Q: The target is a MerR HTH family regulatory protein from Halobacteriovorax.

Target: MKIGELSKKTGVAASAIRYYEKMELLVPRRGDNGYRDYPIEAVELLNLISLAKDLGLSLNEIKTVAKVLATNNPNGKLRKQLEDKMLELDNQIKVIRKFQKNIRNLLDSNCPL

Starting minibinder: MDTYELMQILLFALIPIAAARGLKEAIDKLEKIVEKLENSSDTPPAEKKLFSKMKSKLKKIKKEL

Modelled complex:
Amino acid sequence: MKIGELSKKTGVAASAIRYYEKMELLVPRRGDNGYRDYPIEAVELLNLISLAKDLGLSLNEIKTVAKVLATNNPNGKLRKQLEDKMLELDNQIKVIRKFQKNIRNLLDSNCPL
Amino acid sequence: MDTYELMQILLFALIPIAAARGLKEAIDKLEKIVEKLENSSDTPPAEKKLFSKMKSKLKKIKKEL
């Protein structure tokens, strides 16, 4: 799709889309005529970038994380490493739950435990 | 790196952050994004498998929040 359609579908200004491309956070495909053409998955990428900013991440922080993960996964094995890290998400959930439970107990308790 | 790799990196970074902050709306948005990517005919099969696993994790997180 062209930049105007992508902007309309996402609510992201065309100037912001061009800036994300300059920052290498958005990779257009070549169209039939050599014009830039954005893939349909770019809609969801922009939604993710917007959410990251809402959560307090800067574009530079996003690039830094991407660069670190790419560097730590040489030879194009990133997909396999991400699959292995999906198991790690279960552990992260358990840690977060335990932390929330400890805080809840502290807030609800007048006991000196 | 390609668009799918960027999205996977972002999802991997954002899921723990949203979960740690207890942000149900952010978890719901992430789940919807992953579901659209999983169901898209343009998504390669290997990527669909990863998005399906992420969706399952997000549903589990949302139940616990």
């Amino acid at each position: 799709m062209k930049i105007g359609e992508l902007s309309k579908k996402t609510g992201v200004a065309a100037s912001a889309i061009r800036y994300y491309e300059k920052m290498e956070l958005l990779v257009p495909r070549r169209g039939d005529n050599g014009y830039r053409d954005y893939p349909i998955e770019a809609v969801e990428l922009l939604n993710l970038i917007s959410l990251a900013k809402d959560l307090g991440l800067s574009l530079n922080e996003i690039k830094t994380v991407a660069k670190v993960l790419a560097t730590n996964n040489p030879n194009g094995k990133l997909r396999k490493q991400l699959e292995d890290k999906m198991l790690e998400l279960d552990n992260q959930i358990k840690v977060i739950r335990k932390f929330q439970k400890n805080i809840r107990n502290l807030l609800d308790s007048n006991c000196p435990l | 790196m390609d668009t799918y790799e960027l999205m996977q990196i972002l999802l991997f970074a954002l899921i723990p952050i949203a979960a740690a902050r207890g942000l149900k709306e952010a978890i719901d948005k992430l789940e919807k994004i992953v579901e659209k990517l999983e169901n898209s005919s343009d998504t390669p099969p290997a990527e669909k498998k990863l998005f399906s696993k992420m969706k399952s994790k997000l549903k589990k997180i949302k139940k616990e929040l």

A: All structures and effects here come from computation, not from experiment.

Q: The first round is Phe12Met in the binder, where Phe12 rests on the target's Leu82 and Lys85. What happens?

A: Predicted binding is essentially unchanged, so the parent stays. Methionine keeps both contacts and reaches target Met86 and Leu89, but binder Leu50 loses Met86, perhaps offsetting the gain.

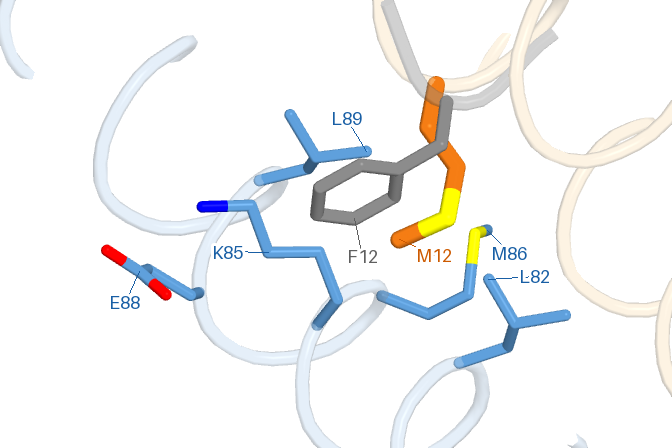
Phe12Met near target Leu82, Lys85, Met86 and Leu89, with the old side chain gray, the new one orange and target residues blue. Here and below, any dashes link polar atoms that lie close in one sampled model; the text follows the consensus of the predictions, so the two can differ.

Q: What about Ala19Leu + Lys36Gln + Ser40Met? Ala19 grazes target Gln100, Lys36 lies against target Glu44, and Ser40 has no stable contact.

A: The variant is predicted to bind far worse and is dropped. No reliable pose emerges. Losing the positive charge beside Glu44 may contribute, but the replacements cannot be separated.

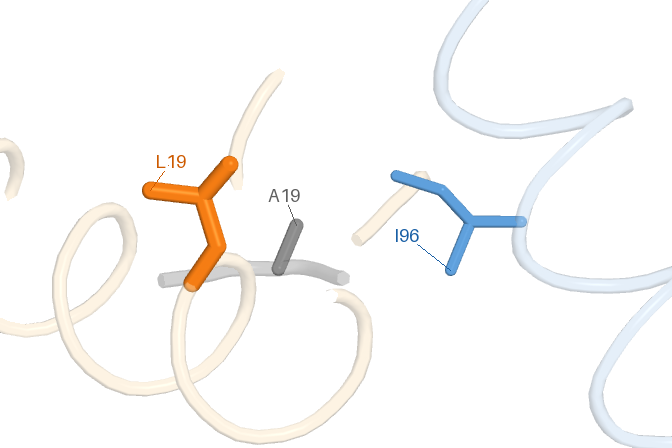
Ala19Leu near target Ile96, overlaid on the parent's pose.

Q: And Leu11Gln + Glu47Asp, where Leu11 touches target Leu48 and Glu47 touches target Arg79?

A: Predicted binding is greatly reduced, and the parent stays. The binding mode is uncertain, though polar glutamine would probably suit Leu48 poorly.

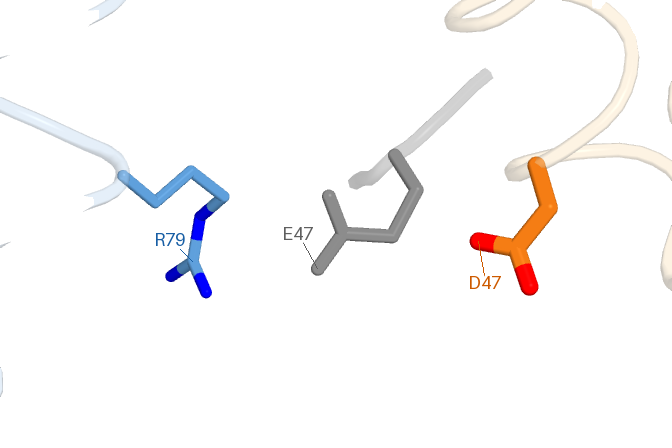
Glu47Asp near target Arg79, overlaid on the parent's pose.

Q: Next is Thr3Tyr + Ile9Asn + Ser40Met. In the first helix, Thr3 meets target Glu41 and Leu45, and Ile9 meets target Ala66, Leu69 and Leu78. Ser40 sits in a loop, without a steady partner.

A: This is predicted to boost binding and becomes the parent. Tyr3 adds target Leu26, Val27, Pro39 and Ala42, with a hydrogen bond to Val27's backbone. Asn9 hydrogen-bonds to Ala66's backbone, and Met40 lies on target Ile40 and Glu41. Broader packing and backbone anchoring probably both help.

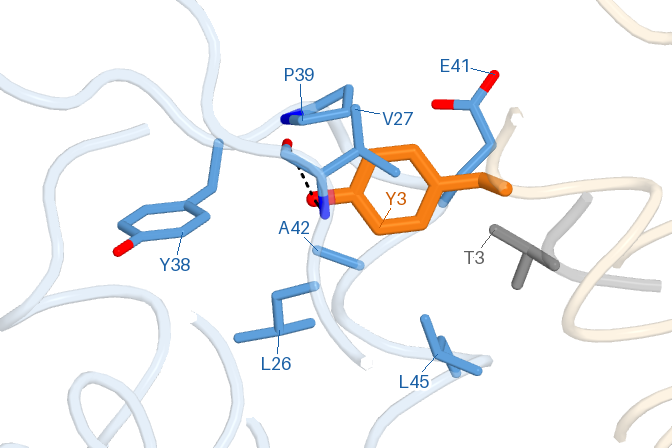
Thr3Tyr among target Leu26, Val27, Pro39, Glu41, Ala42 and Leu45.

Q: How does Asn9Met + Phe12Trp + Met40Gln fare? Asn9 bonds to target Ala66, Phe12 now touches target Arg79, and Met40 covers target Ile40 and Glu41.

A: It is predicted to bind much worse and is discarded. Its placement is unreliable, so explanations are tentative: methionine cannot make asparagine's hydrogen bond, and tryptophan may be too bulky.

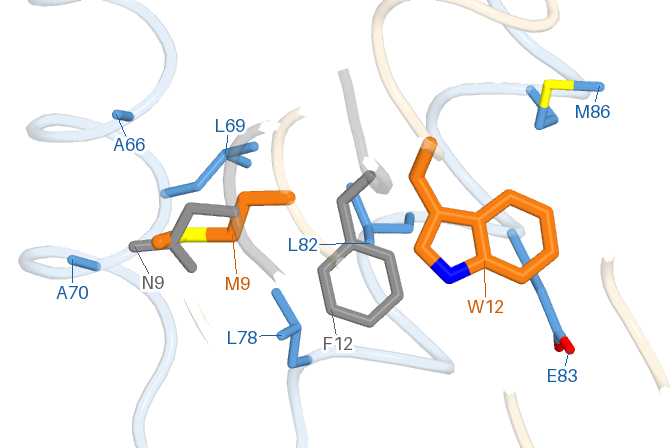
Asn9Met + Phe12Trp near target Ala66, Leu69, Leu82 and Met86.

Q: What does Lys36Arg do, given that Lys36, in the second helix, leans on target Glu44?

A: Predicted binding is improved, giving a new parent. Arginine keeps the contact and adds a salt bridge to Glu44, probably because its longer side chain and broad charged tip reach the carboxylate more easily.

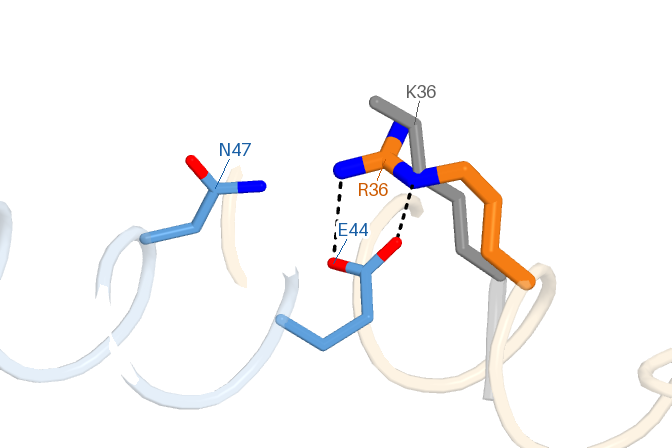
Lys36Arg beside target Glu44 and Asn47.

Q: Then comes Met1Ser + Leu6Tyr. Met1 brushes target Val27, Ala66 and Lys67, while Leu6 touches target Leu45.

A: The pair is predicted to boost binding and is carried forward. Tyr6 spans target Leu25, Leu45, Ala66 and Lys67, whereas Ser1 only grazes target Glu41. The ring's wider coverage seems the likelier cause, although neither replacement is tried alone.

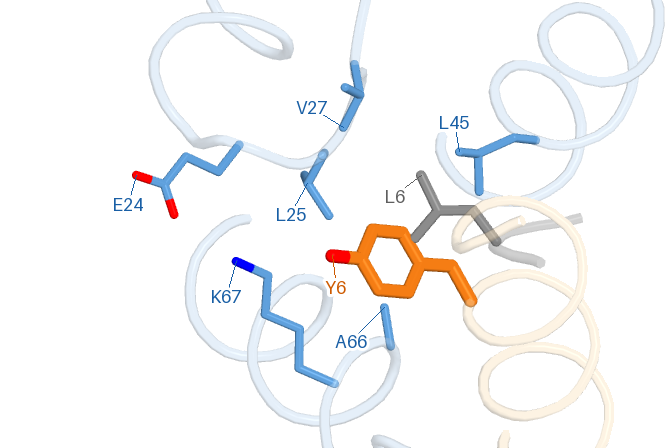
Leu6Tyr between target Leu25, Leu45, Ala66 and Lys67.

Q: What of Ser1Glu + Leu10Tyr? Ser1 skims target Glu41, and Leu10 nestles against target Leu48, Val65 and Ala66.

A: Predicted binding is sharply reduced, so the parent stands. Glu1 meets target Val27, while Tyr10 adds target Leu45, Ile49 and Ile62 and a hydrogen bond to target Leu25's backbone. These gains don't explain the result. The ring may crowd the site, and binder Tyr6 does lose Lys67.

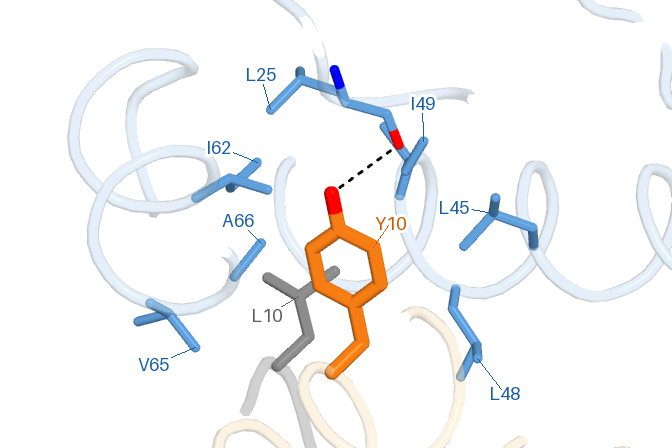
Leu10Tyr among target Leu25, Leu45, Leu48, Ile49, Ile62 and Ala66.

Q: And Arg21Leu + Leu23Phe + Ile33Thr? Arg21 hydrogen-bonds to target Leu55's backbone, Leu23 grazes Leu55, and Ile33 covers target Glu44, Asn47 and Leu48.

A: Together they are predicted to diminish binding and are not kept. Phe23 settles on Leu55, but Leu21 cannot form the hydrogen bond and the smaller Thr33 retains only Leu48. Either loss could matter.

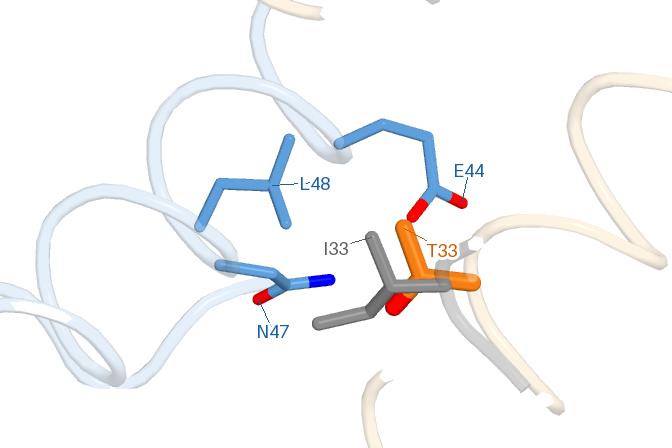
Ile33Thr facing target Glu44, Asn47 and Leu48.

Q: How about Leu10Arg + Leu14Gln + Lys53Arg? Leu10 contacts target Leu48, Val65 and Ala66, Leu14 contacts target Ala52 and Leu55, and Lys53 sits near the like-charged target Arg79.

A: This variant is predicted to bind far worse and is set aside. There is no dependable pose, but burying charged and polar groups against a hydrophobic surface is plausibly costly.

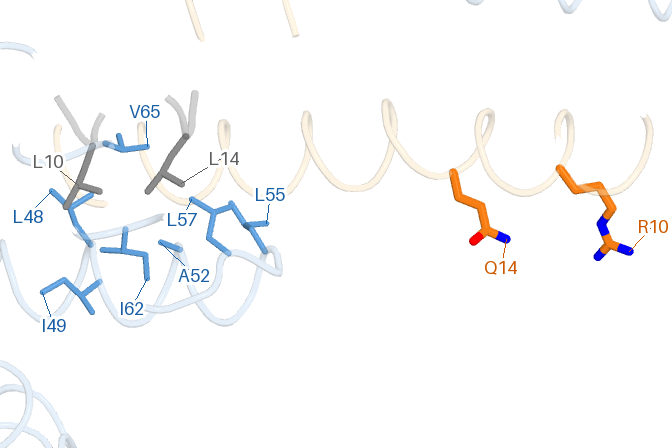
Leu10Arg + Leu14Gln near target Leu48, Ala52, Leu55 and Val65, overlaid on the parent's pose.

Q: What follows from Tyr4Phe, where Tyr4 rests on target Glu41?

A: Predicted binding is about the same, and the parent is retained. Phenylalanine also rests on Glu41, suggesting that the hydroxyl adds little.

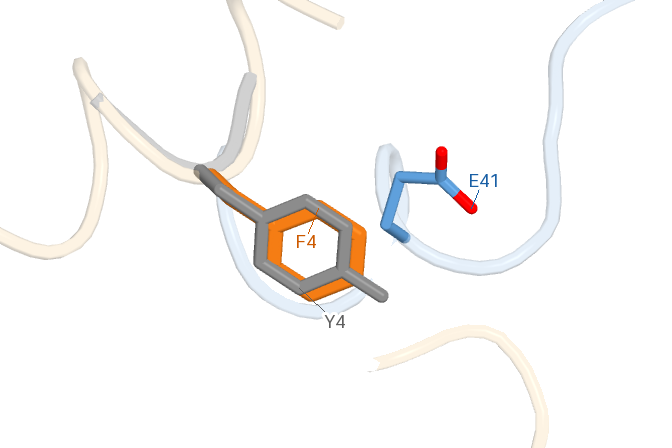
Tyr4Phe beside target Glu41, with the parent overlaid on the variant's pose.

Q: Now Phe12Val + Leu30Tyr + Lys53Arg. Phe12 touches target Leu82 and Met86, Leu30 touches target Leu51, and Lys53 is close to target Arg79.

A: The combination is predicted to diminish binding greatly and is dropped. Val12 and Tyr30 keep the same partners, and Arg53 has no lasting contact, so the contacts leave this unexplained.

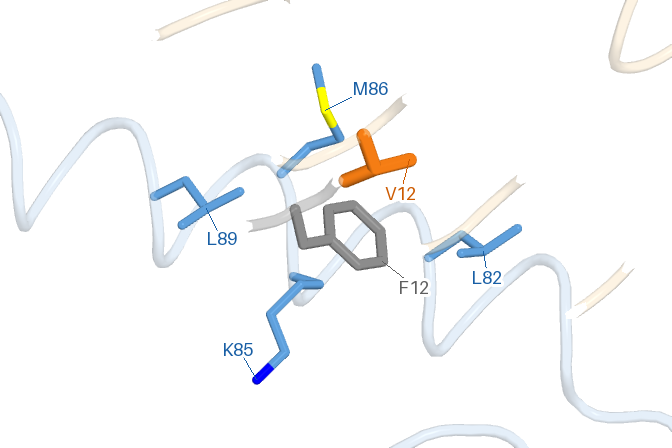
Phe12Val near target Leu82, Lys85, Met86 and Leu89.

Q: And Tyr6Val + Ile33Thr? Tyr6 spans target Leu25, Leu45, Ala66 and Lys67, and Ile33 spans target Glu44, Asn47 and Leu48.

A: Predicted binding is reduced, leaving the parent in place. Val6 loses Leu25 and Lys67, and Thr33 loses Asn47. Both smaller side chains probably leave target surface uncovered.

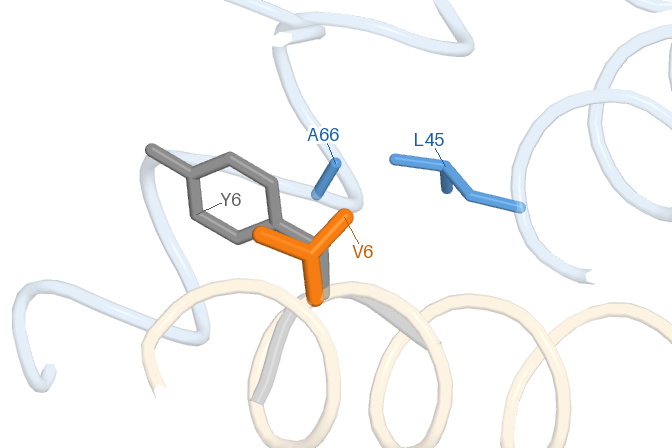
Tyr6Val near target Leu45 and Ala66, with the parent overlaid on the variant's pose.

Q: What about Ala26Ile + Asp42Glu + Glu47Phe? Ala26 just reaches target Leu51 and Leu55, while the other two currently have no steady target contact.

A: This design is predicted to bind better and becomes the parent. Ile26 presses on Leu55, Glu42 reaches target Ile40, and Phe47 stays clear of the target. The longer side chains at 26 and 42 may close gaps, though neither is isolated.

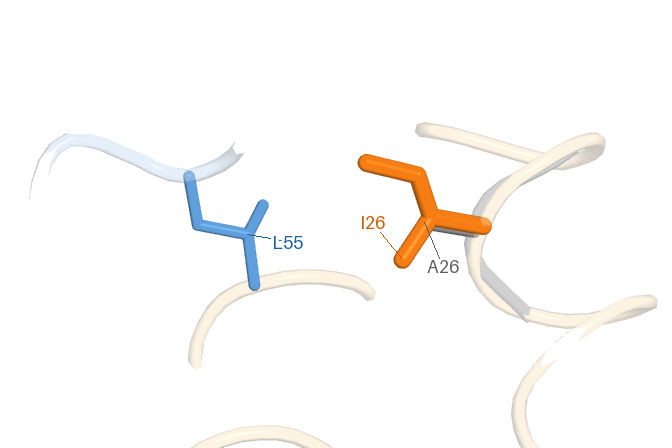
Ala26Ile beside target Leu55, with the previous parent overlaid on the variant's pose.

Q: What does Tyr4Phe do in this parent, with Tyr4 still on target Glu41?

A: It leaves predicted binding much as it was and is not adopted. The ring keeps its contact, so the hydroxyl again looks dispensable.

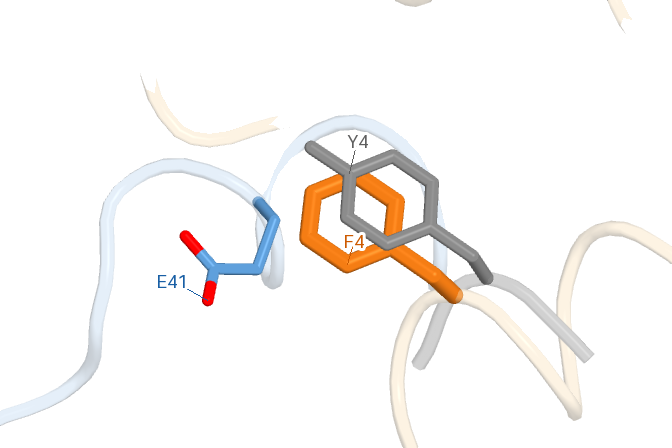
Tyr4Phe next to target Glu41.

Q: And Leu23His + Ile33Met + Leu37Phe? Leu23 skims target Leu55, Ile33 covers target Glu44, Asn47 and Leu48, and Leu37 touches Glu44.

A: Predicted binding is greatly reduced, so the parent remains. His23 meets Leu55 and Phe37 keeps Glu44, but Met33 loses Glu44, and binder Met40 and Glu42 lose target Glu41 and Ile40, respectively. The new shapes may unsettle the second helix and following loop.

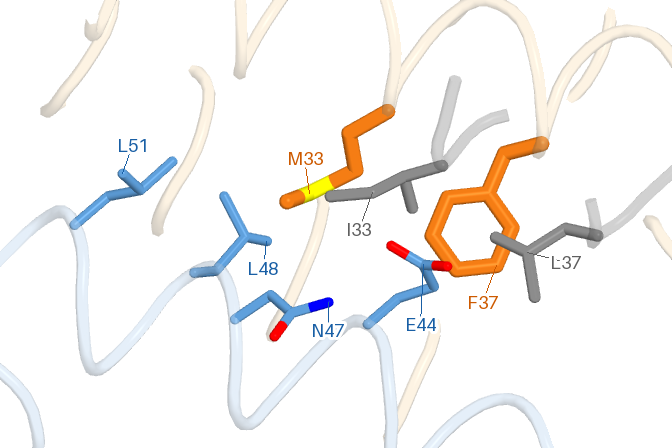
Ile33Met + Leu37Phe facing target Glu44, Asn47, Leu48 and Leu51.

Q: Which design is best overall?

A: The parent from the Ala26Ile round, predicted to bind far better than the start, with a confidently modelled interface. It carries Met1Ser + Thr3Tyr + Leu6Tyr + Ile9Asn + Ala26Ile + Lys36Arg + Ser40Met + Asp42Glu + Glu47Phe.

Final minibinder: SDYYEYMQNLLFALIPIAAARGLKEIIDKLEKIVERLENMSETPPAFKKLFSKMKSKLKKIKKEL

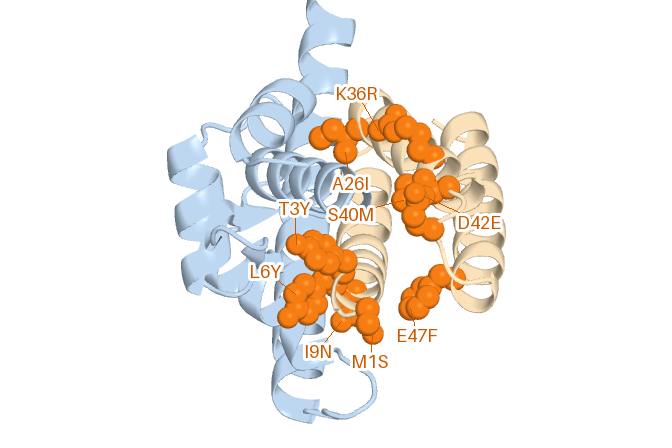
The final complex, with the target pale blue, the binder pale orange and side chains that differ from the start as orange spheres.

Q: What does this target want from a binder?

A: The predictions favor tyrosines at binder positions 3 and 6, covering the target around Leu25, Val27 and Leu45. They favor leucines at 10, 11 and 14 and isoleucines at 26 and 33, along the hydrophobic surface including target Leu48, Leu55 and Val65. Binder Asn9 and Arg21 hydrogen-bond to the target backbone, Arg36 pairs with target Glu44, and Met40 and Glu42 extend the contact to target Glu41 and Ile40. Position 4 accepts tyrosine or phenylalanine.

They argue against polar or bulky replacements for those leucines, shrinking Tyr6, replacing Ile33 and removing the backbone hydrogen bonds. These cautions rest on combined replacements, so each position's share is uncertain.